Side-chain changes in a minibinder against a DUF721 domain-containing protein

The starting design was a 94-residue minibinder that laid its first and third helices against a DUF721 domain-containing protein from Acidobacteriota (possibly just one domain of that protein). All structures and changes in binding described here were computed, and none was measured.

Target sequence: MPAALMELLRTTPLSVGKVGFAWRAVVGPAIERATSVKLEGDMLIVETTSPQWANEIRRSSATILMRLESFLGKDVVKSITVRRHHR

Starting design: SEEEEESEEERERRRERERRQAIRNLRKFRRILKRMLRELERRDGSPAGRRLIRRIRRAIREIERILENPDATAEDYNNAFDRHLFLLADILQN

The two are predicted to dock like this:
């Protein structure tokens, strides 16, 4: 990823697009396509219908948070909550 | 009332500041896209590279179109940034 794009992402206001871009960059296209994300305050809410992806995201949440910080800055995302989207 | 008028003036000034900032950000993004385009055109003749080049050119044209729109709002500029950022993420994964 070009260094200039990273600089722009760090210096622009937080947005839905930045959160989505950072999520896909961190977890990859397979997980991103199987999930939806919303940032509420400093909590990233991740929804998925896949128990396998939910478990993987929970297990990896410390690593995911660390990597999201490089895209979004310190103190933007402090926690990840995974919700199942089942009836 | 005096306070209502000052509050509305403050809101209008805030909206205009946000609009100018959104324009600056979208212009910075356009510069980045143009640099990426030049680098790809020098180095990549593959079918995937040509698809990426076409998508970047389209993004630049759409950004230029909205920057020339005198009626565009901060929301319009920010949505353009977010839309093309998402498209770029898809392109970079291929």

On the binder's first helix, N25, K28, F29, I32 and M36 covered the target's P2, A4, L5, L8 and T12. On its third, F81, L85, F86 and A89 met the target's L8, L9, G17, K18, G20 and F21. Binder D82 hydrogen-bonded to target S15 and the G17 backbone, while binder D90 formed a salt bridge with target R24 and binder Q93 lay alongside. Each candidate carried one binder mutation and was compared with the parent sequence, the best design up to that point.

The first candidate, L88→V on the third helix, was predicted to be very helpful. Leucine had only grazed target L5, whereas valine sat against target F21. Binder N25 also gained a hydrogen bond to target T11, and binder N78 and F81 reached target P13 and K18, respectively. The shorter side chain may have let the whole face settle more snugly. This became the parent sequence.

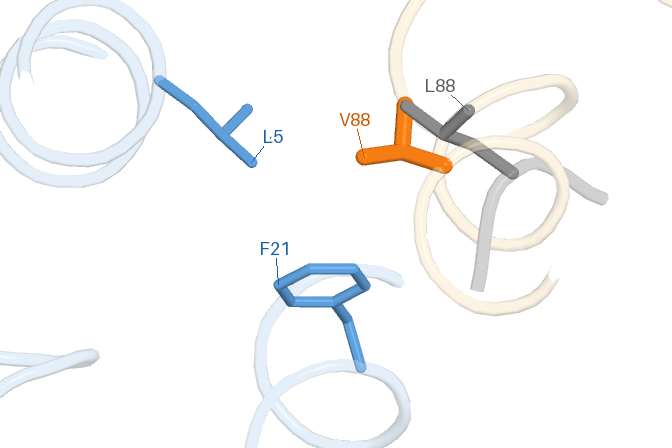
L88→V with target L5 and F21, showing the old side chain in gray, the new one in orange and target residues in blue. Here and below, any dashes link polar atoms that lie close in one sampled model; the discussion ignores those that don't recur across predictions.

With N25→D on the first helix, predicted binding was weaker. Aspartate still touched target L8 and T12 but lost the hydrogen bond to T11. It lacks asparagine's amide donor and put a charge beside a leucine, either of which could explain the cost.

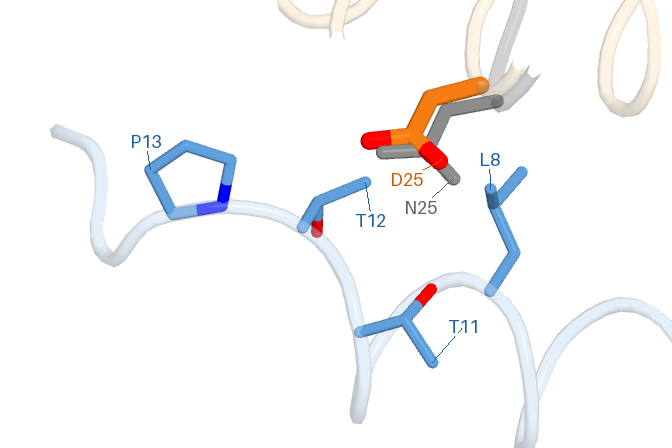
N25→D with target L8, T11, T12 and P13.

N78→Y, on the third helix, was predicted to be harmless. The ring kept the contact with target P13 and added T12, but binder N25 lost its bond to target T11. Gain and loss perhaps cancelled, and the parent sequence stayed.

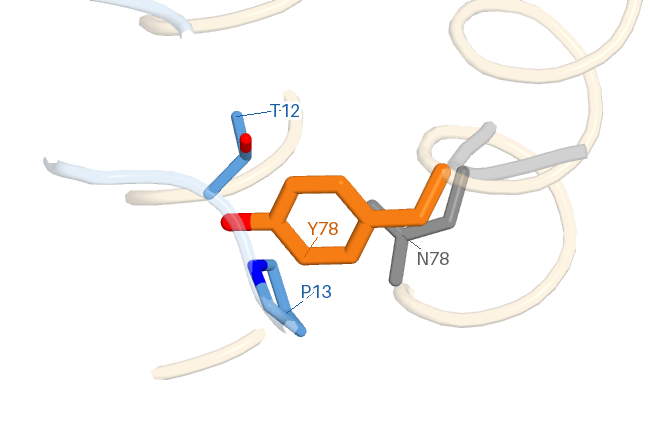
N78→Y with target T12 and P13.

V88→F weakened predicted binding. Phenylalanine reached target L5 as well as F21, but contacts shuffled around it: among other changes, binder I32 lost target L5 and binder F81 lost target K18. Since valine had also beaten leucine, bulk here probably interfered with the neighbors' fit.

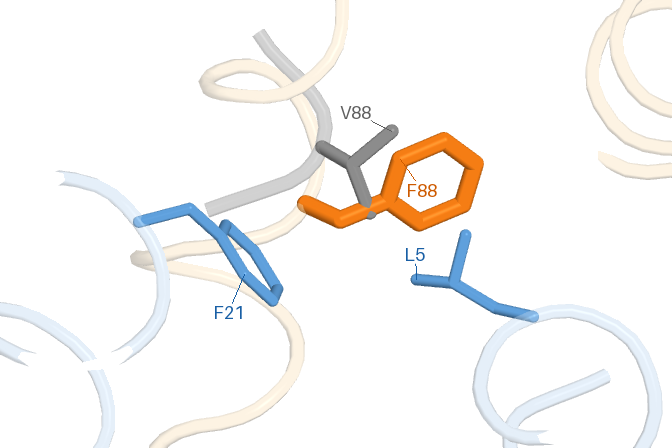
V88→F with target L5 and F21.

On the first helix, I32→S was predicted to be very harmful. Isoleucine had nestled against target A4 and L5, while serine merely brushed L8. The binder shifted, losing its contacts from N25 to target L8 and T11 and from N78 to target P13. A small polar group apparently could not anchor the helix on this greasy patch.

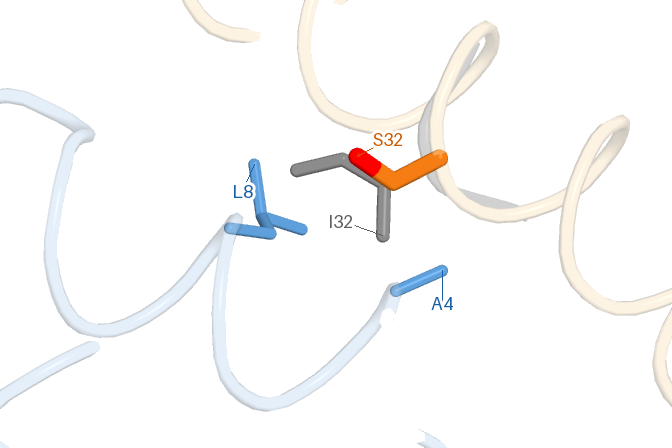
I32→S with target A4 and L8, the old binder superimposed on the new pose.

Predicted binding fell with D82→N on the third helix. Both side chains hydrogen-bonded to target S15, so the contacts did not explain the drop. A carboxylate may simply be the better acceptor there, or may benefit from the positive charge of nearby target K18.

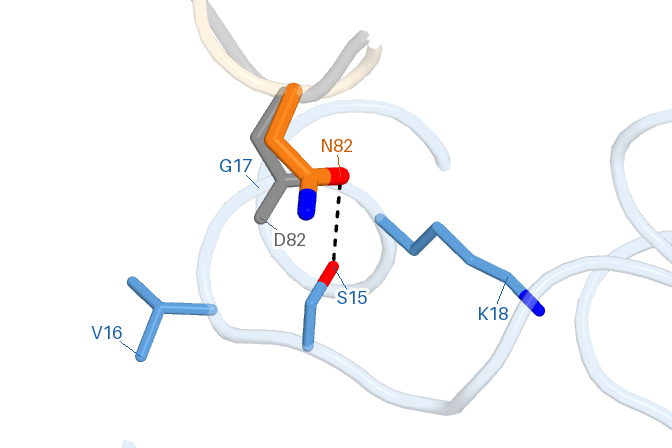
D82→N with target S15, V16, G17 and K18.

L92→V, near the end of the third helix, came out as harmful in the prediction. Leucine had touched target M1, but valine made no lasting contact and was probably too short. Binder N25, N78 and F86 also lost their respective contacts with target T11, P13 and F21.

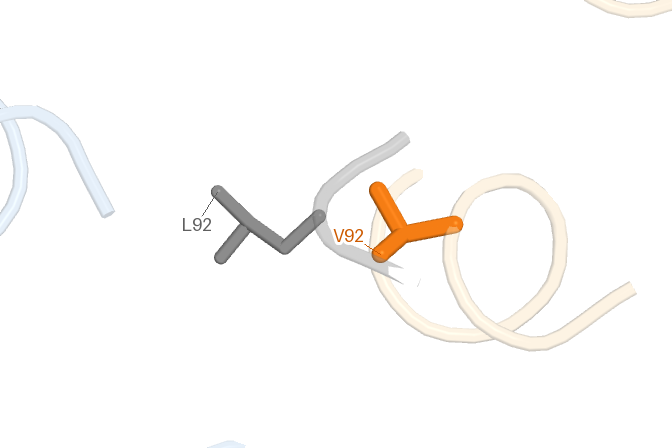
L92→V, the old binder superimposed on the new pose, with no target residue near enough to draw.

F81→Y made predicted binding much weaker. The ring stayed against target L8 and T12 but lost K18. Binder I32 traded target L5 for L8, and binder N25 and N78 lost target T11 and P13. The only addition was a hydroxyl, which suggests a close-fitting, nonpolar site with little room for one.

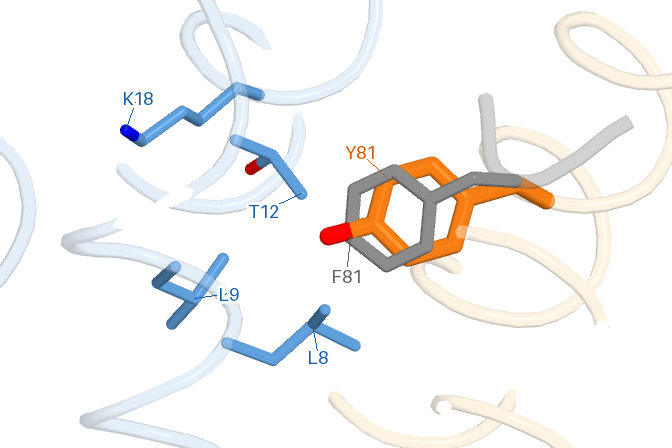
F81→Y with target L8, L9, T12 and K18.

For L85→R, the predicted harm was large. Leucine had sat mid-interface among target L9, K18 and F21, and with arginine the binder could not be placed reliably at all. Burying a long, positive side chain among hydrophobic groups and beside a lysine would be expected to be costly.

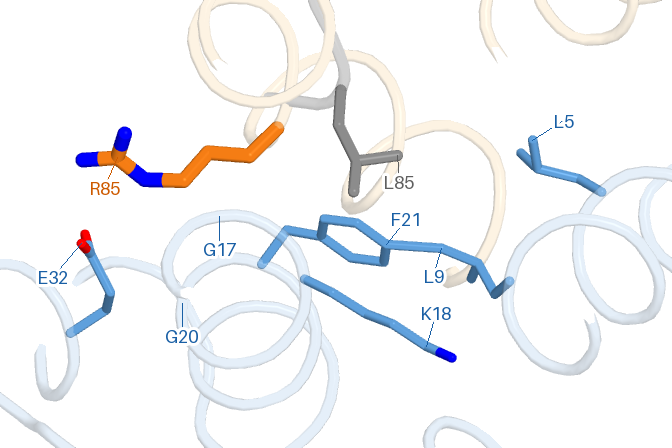
L85→R with target L5, L9, G17, K18, G20, F21 and E32.

Next door, F86→M was predicted to be helpful. Phenylalanine had touched target G20 and F21, whereas methionine touched just G20, and binder D82 made closer contact with target S15. Glycine leaves a helix backbone exposed, and a flexible side chain may fit that surface more easily than a rigid ring. The mutation joined V88 in the parent sequence.

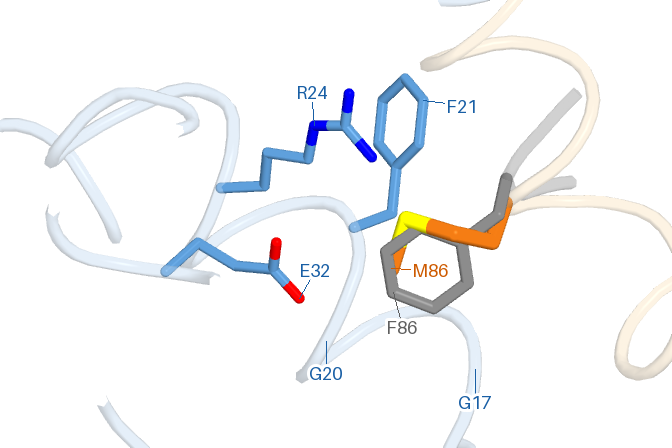
F86→M with target G17, G20, F21, R24 and E32.

R35→P on the first helix left predicted binding essentially unchanged. Neither residue held a consistent contact with the target, though binder M86 picked up target F21. Proline usually strains a helix, so this result was little reason to use it, and R35 was retained.

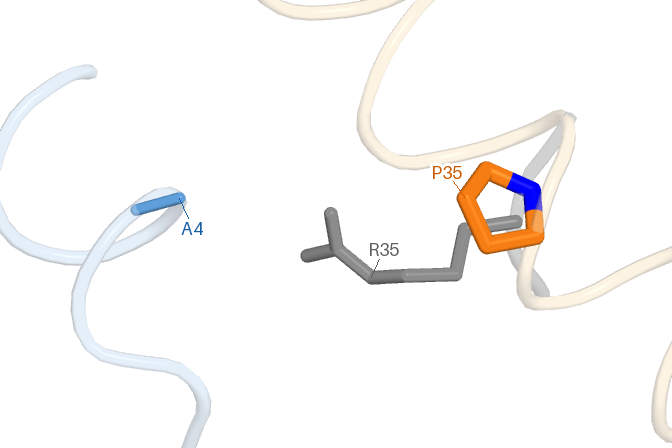
R35→P with target A4.

Predicted binding grew stronger with Q93→E, at the tip of the third helix. Glutamine's hydrogen bond to target R24 became a salt bridge, the contact with target P29 remained, and binder M86 gained target F21. As the two side chains are nearly the same shape, the charge was the likely benefit. E93 was carried into the parent sequence.

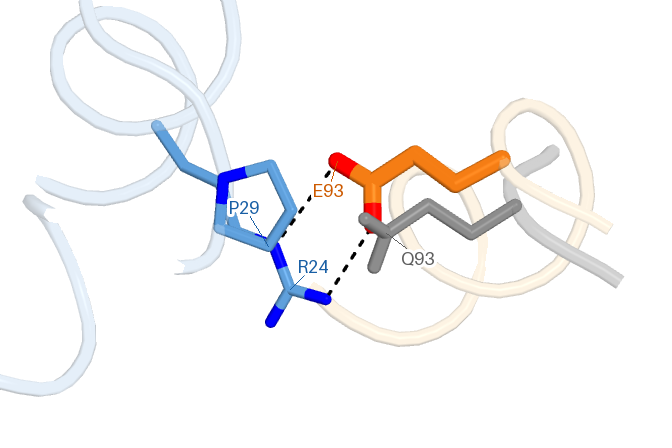
Q93→E with target R24 and P29.

The candidate with L92→I was neutral in the prediction. Leucine by then touched target M1 and P2, and isoleucine kept only M1. Given that valine had lost the target altogether, reaching M1 seemed to matter more than the exact branching. L92 stayed.

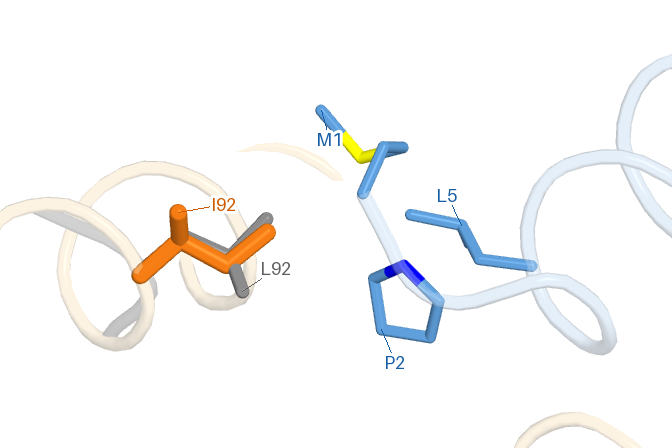
L92→I with target M1, P2 and L5.

E93→R was predicted to be strongly harmful. Arginine still touched target P29, but the salt bridge gave way to a positive charge close to target R24, and binder A89 lost its contact with that residue too. Repulsion was the natural explanation.

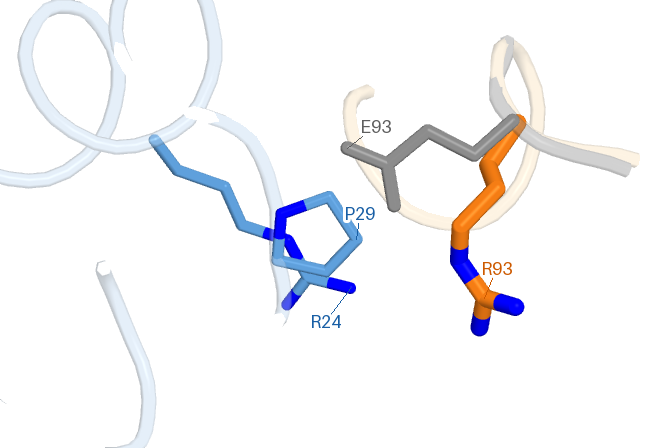
E93→R with target R24 and P29.

At the same position, E93→W gave weaker predicted binding. Tryptophan gave up target R24 and P29 to lie against M1, F21 and A25, while binder M86 lost target G20. The new hydrophobic surface apparently did not repay the missing salt bridge.

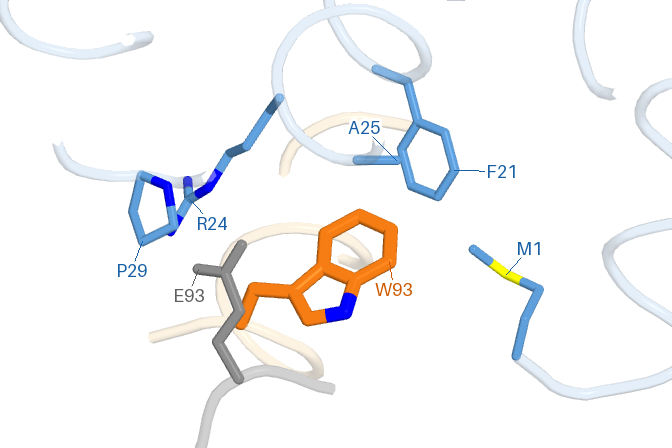
E93→W with target M1, F21, R24, A25 and P29.

Back on the first helix, M36→I sharply reduced predicted binding. Methionine had only skimmed target P2, and isoleucine made no persistent contact, which alone hardly explained so large a drop. Binder I32, F81 and L92 lost target L5, K18 and P2, respectively, so the branched side chain may have disturbed how the helices sat.

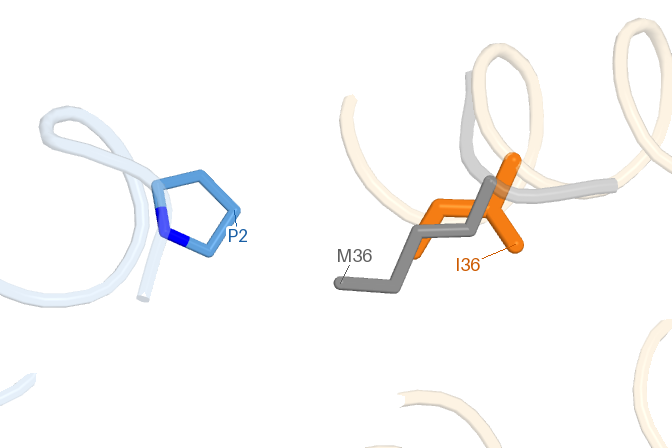
M36→I with target P2.

The prediction for L85→N was much weaker binding. As with arginine, no dependable pose replaced the one in which leucine met target L9, K18 and F21. Asparagine is neutral and near leucine in size, so the loss of hydrophobic character was probably the shared problem.

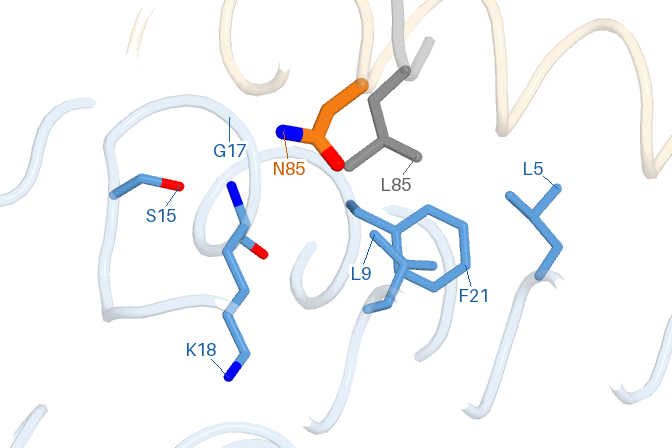
L85→N with target L5, L9, S15, G17, K18 and F21.

N25→R was predicted to be harmful. Arginine kept target L8 and T12 and extended to P13, but made no hydrogen bond to T11. Binder V88 gained target L5, while binder I32, N78 and F81 lost target L5, P13 and K18. With either charge faring worse here, a compact neutral amide seemed the better fit.

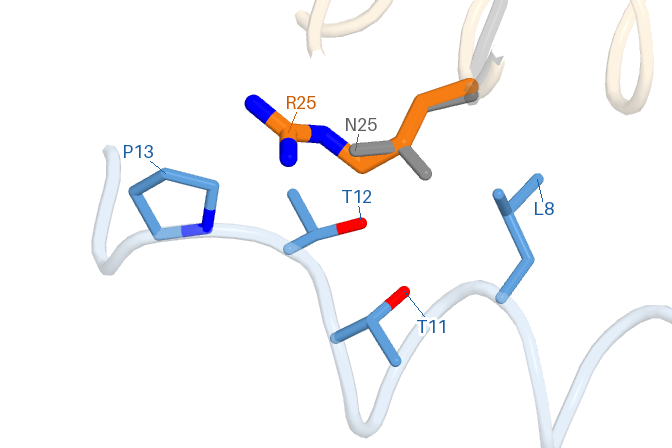
N25→R with target L8, T11, T12 and P13.

With F29→K, also on the first helix, predicted binding was far weaker. The ring had rested on target L8, which lysine scarcely reached. Despite small gains elsewhere, binder N25, F81 and L85 lost target T11, K18 and L9. A charged chain was presumably poor cover for that leucine.

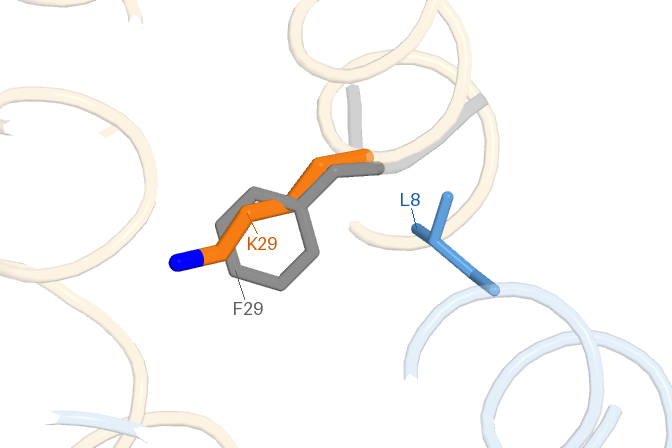
F29→K with target L8.

The best design overall combined L88→V, F86→M and Q93→E. Its predicted binding was much stronger than that of the starting design, and its interface was modelled with confidence.

Final design: SEEEEESEEERERRRERERRQAIRNLRKFRRILKRMLRELERRDGSPAGRRLIRRIRRAIREIERILENPDATAEDYNNAFDRHLMLVADILEN

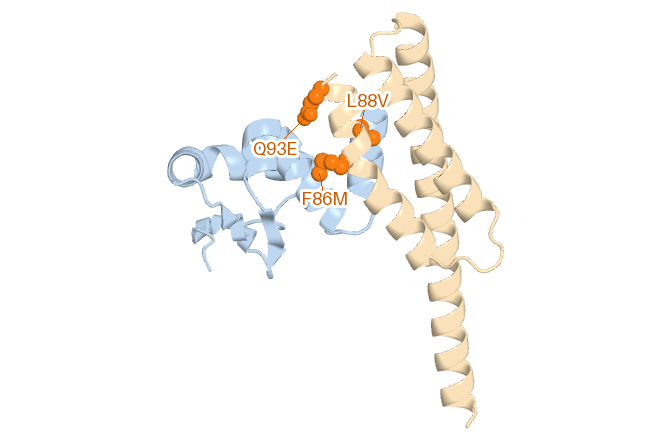
The final complex, with the target in pale blue, the binder in pale orange and the side chains that differ from the start as orange spheres.

For this target, the predictions favored a hydrophobic center, with binder F29, I32, F81 and L85 covering target A4, L5, L8, L9, F21 and the stem of K18. Around it, they favored a small valine at binder position 88, flexible methionines at 36 and 86, and leucine or isoleucine at 92 to reach target M1. At the polar edges, they preferred binder N25 facing target T11, binder D82 facing target S15 and G17, and glutamate at binder position 93 joining D90 against target R24. Binder positions 35 and 78 tolerated the one substitution each received. The predictions argued against polar or charged groups in the center, even a single hydroxyl, and against bulk at 88, isoleucine at 36, a charge at 25 or a positive side chain facing target R24.